# Substitutions in a minibinder against an IPExxxVDY family protein

Our target is an IPExxxVDY family protein from Polaribacter.

Target sequence: MKKSFIKKKFRKLLVEKEENRVVSHDEVYTVGIVTSADISKWINLADEVERILGLGNVRVYNYRSYSKNDVLSYKFFTEKDFTWKGEPKNKMFTSFIEEPFDLLIGYFNKNNLYLENAVLRSNAKFKVGFAKVNQSLYDMEIAEYPTKTERFLSELKKYLIVLKKLKN

Starting binder sequence: MQRIEIEQGGPIVYLNVDKEQKIILADGLKNAQYKVYDKDGKPLLIIDAGFLTEEIKEEISKLF

Every structure and every effect on binding here is computed, and none is measured.

## Round 1: K22L

We begin in the binder's first helix, where K22L replaces a lysine that makes no lasting contact with the target. The predicted consequence is stronger binding, so this variant becomes our baseline, the design on which we build and against which we compare.

L22 does not engage the target either, although binder L29 now rests against target K158. Leucine suits a helix, so it may help by steadying this part of the binder.

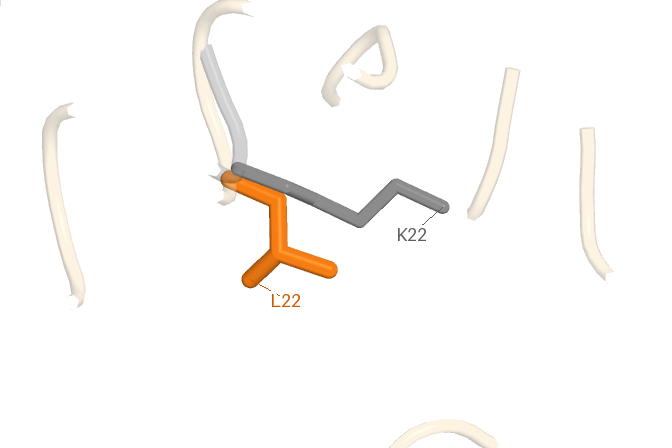
K22L, with no target residue near enough to draw, in the colours used for the close-ups: old side chain gray, new one orange, and any target residues blue. Throughout, dashed lines are the polar contacts of just the one model drawn; a bond that most other predictions lack is treated as absent in the text.

## Round 2: P11R

P11R takes us to the binder's second strand, where the proline lies against target I142 and E155. According to the prediction, the substitution makes the binder better at holding the target, and we carry it forward.

R11 lies along target R151 and E155, and binder V13 picks up the contact with target I142. Notice that the arginine sits close to R151, another positive charge, so this is no simple charge match. Removing proline may be what matters: it fits poorly in a regular strand, and the next binder residue, I12, pairs its backbone with target A143.

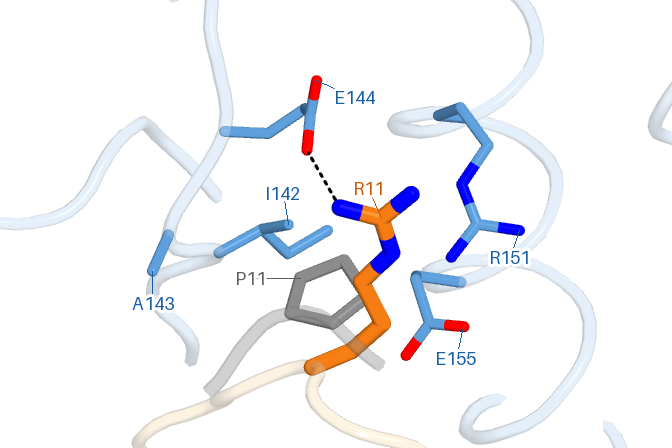
P11R, with target I142, A143, E144, R151 and E155.

## Round 3: R11A

Now R11A trims that arginine, which touches target R151 and E155, to a methyl group. The variant comes out level with the baseline in predicted affinity, so R11 stays.

A11 touches only target E155. Since so small a side chain does about as well, the earlier gain probably owes more to losing proline than to adding arginine.

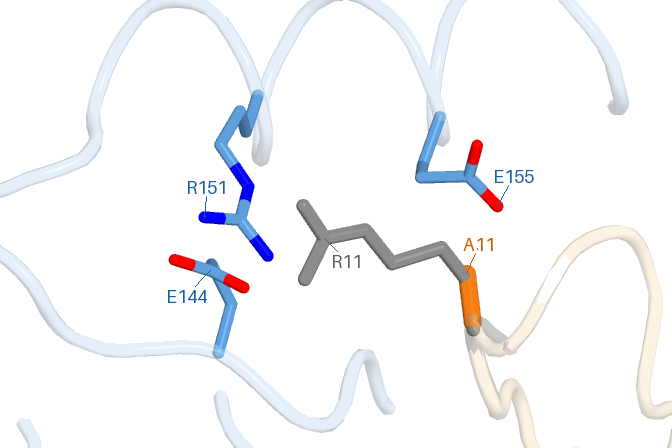
R11A, with target E144, R151 and E155.

## Round 4: I6V

In the binder's first strand, I6V shortens an isoleucine that leans on target Y159. Assessed against the target, the variant shows essentially no change in computed affinity, and we keep I6.

V6 still reaches Y159. Either branched, nonpolar side chain seems enough to meet that aromatic ring.

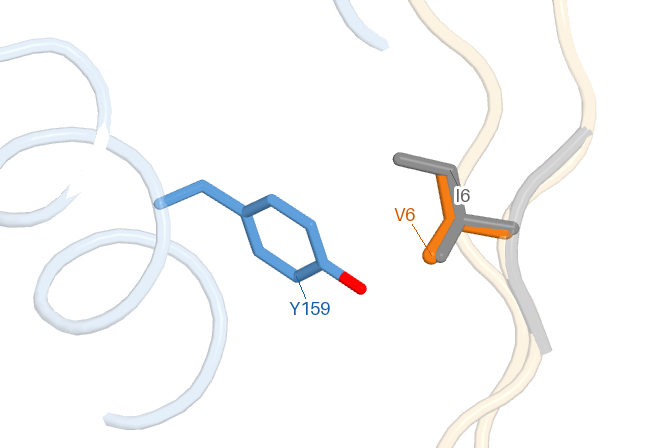
I6V, with target Y159.

## Round 5: N16F

N16F changes a second-strand asparagine that touches target R21, hydrogen bonds to the backbone of target Y138, and pairs its own backbone with target D139. We expect this variant's engagement with the target to remain steady, and the baseline stands.

F16 keeps the backbone pairing and lies against target R21 and D139. The bond to Y138 goes, as does the contact between binder Q21 and target V23. Added packing from the ring may offset those losses.

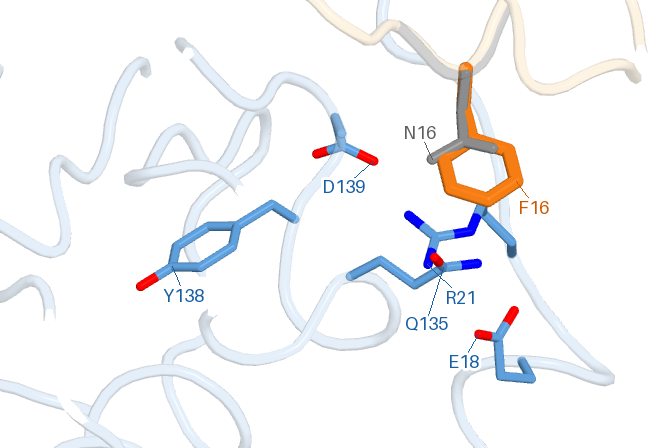
N16F, with target E18, R21, Q135, Y138 and D139.

## Round 6: Y37L

Y37L sits in the binder's third strand, where the tyrosine has no persistent partner on the target. The consequence, in the model, is strengthened binding, and L37 joins the baseline.

The leucine has no such partner either, and binder E20 loses its packing against target H25. These contacts do not explain the gain, which might arise within the binder's own fold.

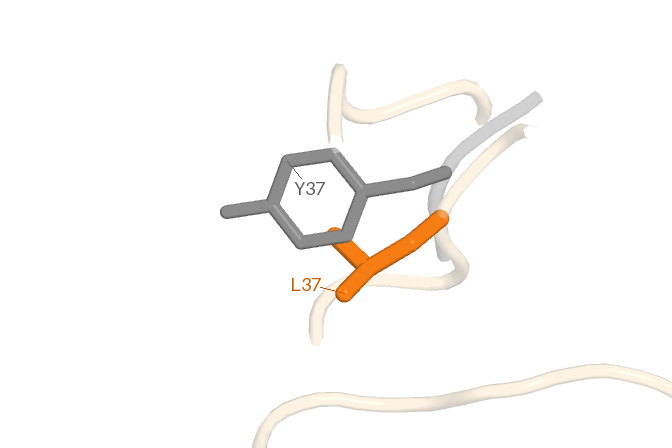
Y37L, with no target residue close enough to show.

## Round 7: R3K+Y14T+E20S

Here we take R3K+Y14T+E20S together. Binder R3, in the first strand, touches target Q135 and forms a salt bridge with target E141. Binder Y14, in the second, lies against target A131 and E141 and pairs with the latter's backbone. Binder E20, in the first helix, only grazes target H25. The prediction makes this binder far worse at holding the target, so we set it aside.

It adopts a different pose, in which none of the new residues keeps a target contact. Lysine offers fewer hydrogen bonding options than arginine, and threonine lacks tyrosine's broad ring, so the grip around target E141 plausibly suffers. We cannot assign the loss to one substitution.

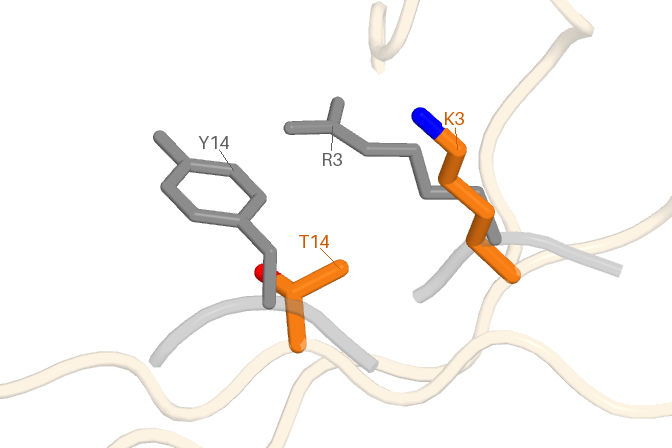
Y14T and R3K, with the old binder laid onto the new pose and no target residue near enough to draw.

## Round 8: F51N

F51N puts a small polar residue in a binder loop, replacing a phenylalanine with no regular target contact. Predicted affinity is on a par with the baseline, which keeps F51.

N51 also stays off the interface, which may be why so large a change in chemistry matters so little.

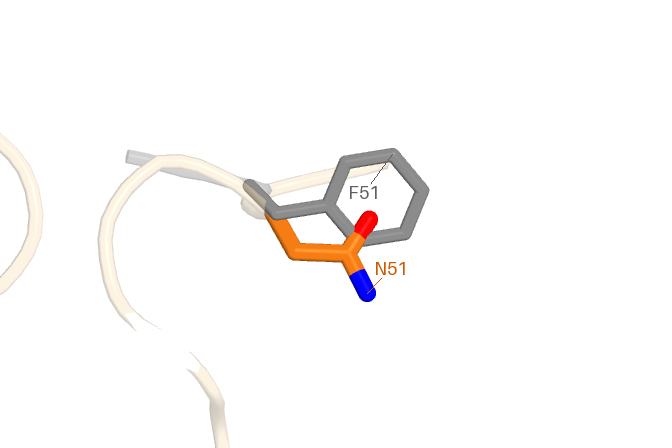
F51N, with no target residue within drawing range.

## Round 9: R11K

We return to the second strand with R11K. In the current baseline, R11 lies against target R151 and E155 and forms a salt bridge with the glutamate. Set against the target, the variant gives no real change in predicted affinity, and arginine remains.

K11 touches E155 without the salt bridge, but it also avoids the close approach to positively charged R151. The lost attraction and the relieved repulsion may roughly cancel.

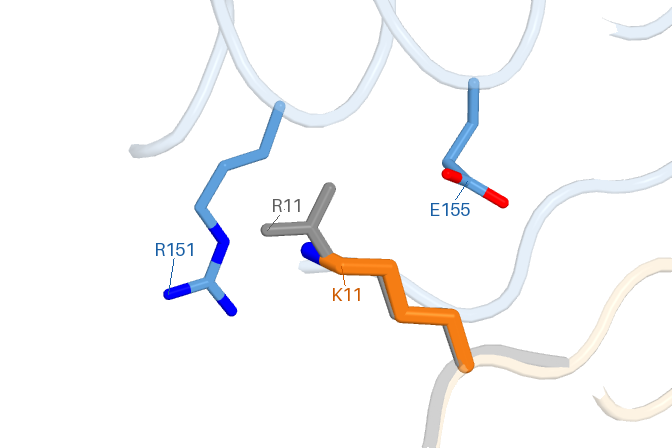
R11K, with target R151 and E155.

## Round 10: R11I

R11I swaps the same arginine, beside target R151 and E155, for a branched hydrocarbon. Modelled engagement with the target likely holds steady, so the baseline is unchanged.

I11 touches E155, while binder L29 takes over from binder L25 in contacting target V162. Alanine, lysine and isoleucine all roughly match arginine, which supports the idea that this position mainly needs to be free of proline.

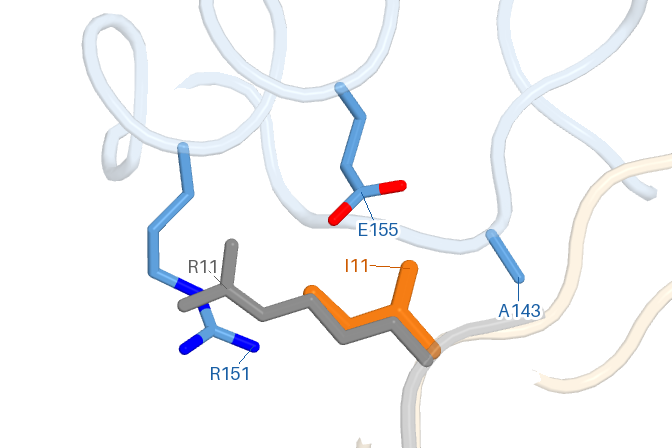
R11I, with target A143, R151 and E155.

## Round 11: D18S

D18S lies in the loop before the binder's first helix, where the aspartate touches target V23 and hydrogen bonds to target H25. The computed consequence is preserved binding, and we stay with D18.

S18 merely brushes V23. Binder Q21 loses its contacts with target H25 and the backbone of target S24, and binder M1 loses target V22. Apparently these contacts can go at little cost.

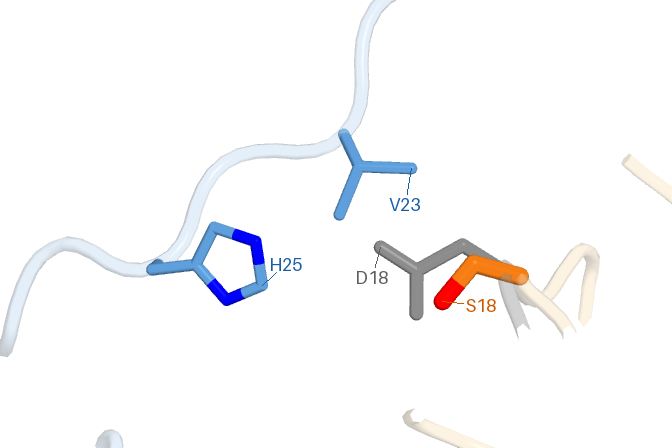
D18S, with target V23 and H25.

## Round 12: Y14F+V17K+E20K

Consider Y14F+V17K+E20K. Binder Y14 rests on target A131 and E141 and shares a backbone hydrogen bond with E141. Binder V17, in the same strand, skims target V23, and binder E20 skims target H25. According to the prediction, the combination leaves the binder much less able to hold the target, and it is not kept.

The binder sits differently, with no sustained target contact from any of the new residues. Losing the tyrosine hydroxyl, putting a charge in place of valine, or reversing the charge at position 20 could each contribute. Round 7 also alters positions 14 and 20, but neither round isolates them.

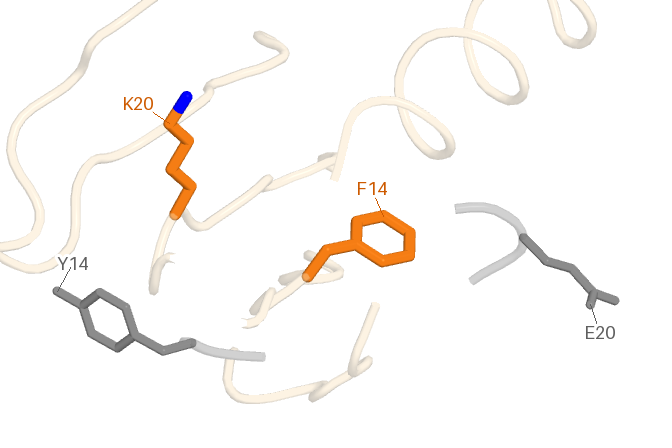
Y14F and E20K, with the old binder overlaid on the new pose and no target residue close enough to show.

## Round 13: M1Y+Y34I+F51N

M1Y+Y34I+F51N spans the binder. Its M1 lies against target R21, V22 and V23, while its third-strand Y34 and loop residue F51 have no stable target contacts. This variant brings a gain in predicted affinity, and all three substitutions enter the baseline.

Y1 keeps target R21 and V23 and adds a hydrogen bond to target E18, while I34 and N51 remain off the interface. Binder E20 settles against target H25 again, and binder L29 leaves target K158. Tyrosine is an appealing explanation, since it offers both a ring for packing and a hydroxyl for bonding. But although F51N alone makes little difference, we cannot separate M1Y from Y34I.

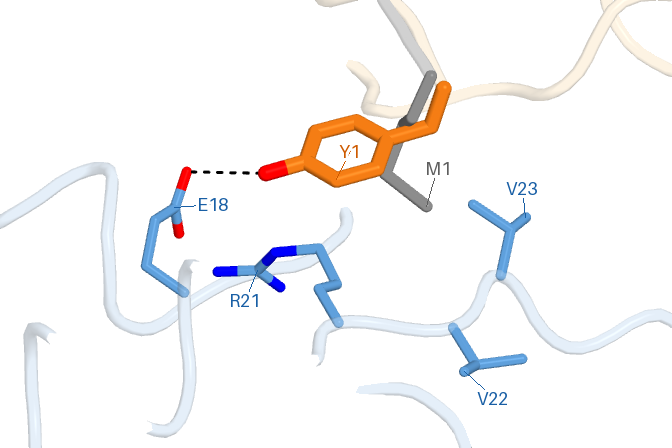
M1Y, with target E18, R21, V22 and V23.

## Round 14: D18H+L25S+L29P

D18H+L25S+L29P changes the binder's first helix and the loops on either side. Binder D18 hydrogen bonds to target H25. Binder L25 nestles among target Y159, V162 and L163, and binder L29 also meets Y159. Engagement with the target is predicted to fade sharply, so we keep the baseline.

The pose shifts: S25 and P29 have no steady hold on the target, and H18 touches target R21. Binder Y1 trades target R21 and V23 for packing against target E18 and a bond to target Q135. Stripping two leucines from a nonpolar patch on the target's helix is a likely cause, though the histidine or proline's rigid backbone may contribute.

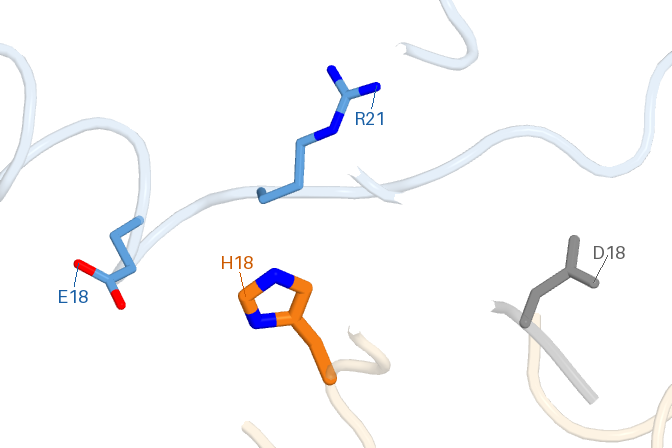
D18H, with the old binder laid onto the new pose, beside target E18 and R21.

## Round 15: K35R

K35R exchanges one positive side chain for another in the binder's third strand, where the lysine has no consistent target contact. Judged against the target, the variant has about the same computed affinity, and K35 stays.

R35 finds no partner on the target either, as we might expect for a conservative change outside the interface.

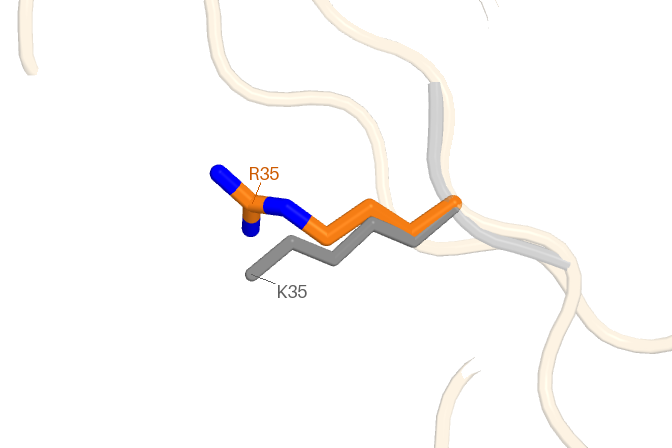
K35R, with no target residue near enough to appear.

## Round 16: R3L+Q8D+L25W

R3L+Q8D+L25W alters three interface residues. Binder R3 hydrogen bonds to target Q135 and forms a salt bridge with target E141. Binder Q8, also in the first strand, hydrogen bonds to target K158, and binder L25 meets target Y159, V162 and L163. The predicted consequence is greatly weakened binding, and the baseline stands.

L3 retains only packing against Q135. D8 makes a salt bridge with K158 and a hydrogen bond to Y159, and W25 adds target M140 to leucine's partners. Yet binder I6 loses target Y159, and binder Q21 loses target L163. New contacts, then, need not mean a better design. The missing arginine, a charge beside the nonpolar patch, or crowding by tryptophan could each be responsible.

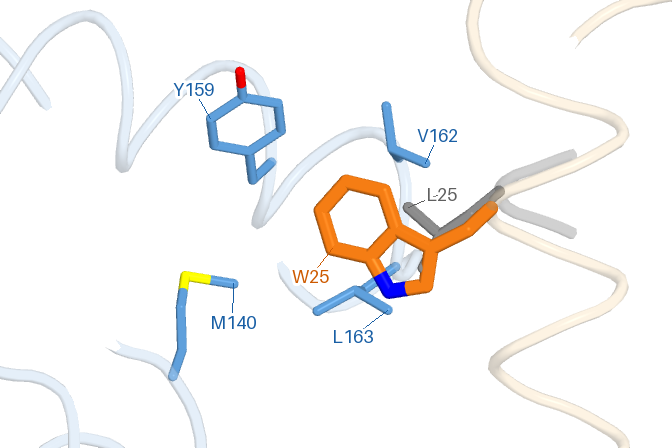
L25W, with target M140, Y159, V162 and L163.

## The design with M1Y+P11R+K22L+Y34I+Y37L+F51N

The best design overall comes from round 13. It is predicted to bind far better than the starting binder, and its interface is modelled with confidence.

Final binder sequence: YQRIEIEQGGRIVYLNVDKEQLIILADGLKNAQIKVLDKDGKPLLIIDAGNLTEEIKEEISKLF

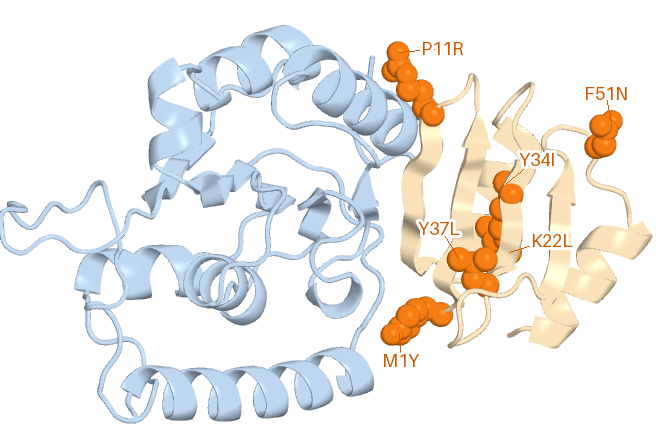
The whole final complex, with the target pale blue, the binder pale orange, and side chains that differ from the start as orange spheres.

So what does this target want? The predictions favor a binder strand whose I12, Y14 and N16 pair with the backbones of target A143, E141 and D139, while nonpolar binder V13 and L15 cover target M140. Position 11 accepts small, branched or positive side chains, with proline the one to avoid, and position 16 takes asparagine or phenylalanine.

They also favor moderately sized nonpolar side chains at binder positions 6, 24, 25 and 29, facing the patch formed by target Y159, V162 and L163. Around that core, the best model pairs binder R3 with target E141 and Q135, binder Q8 with target K158, and binder Y1 with target E18. Outside the interface, leucine is favored at binder positions 22 and 37.

Our strongest cautions come from combined substitutions, so they remain tentative for any single position. The predictions favor keeping the binder's R3, Y14 and L25, and avoiding combinations that disturb the partners of target E141, put lysines at binder positions 17 and 20, or bring polar or oversized side chains to the nonpolar patch.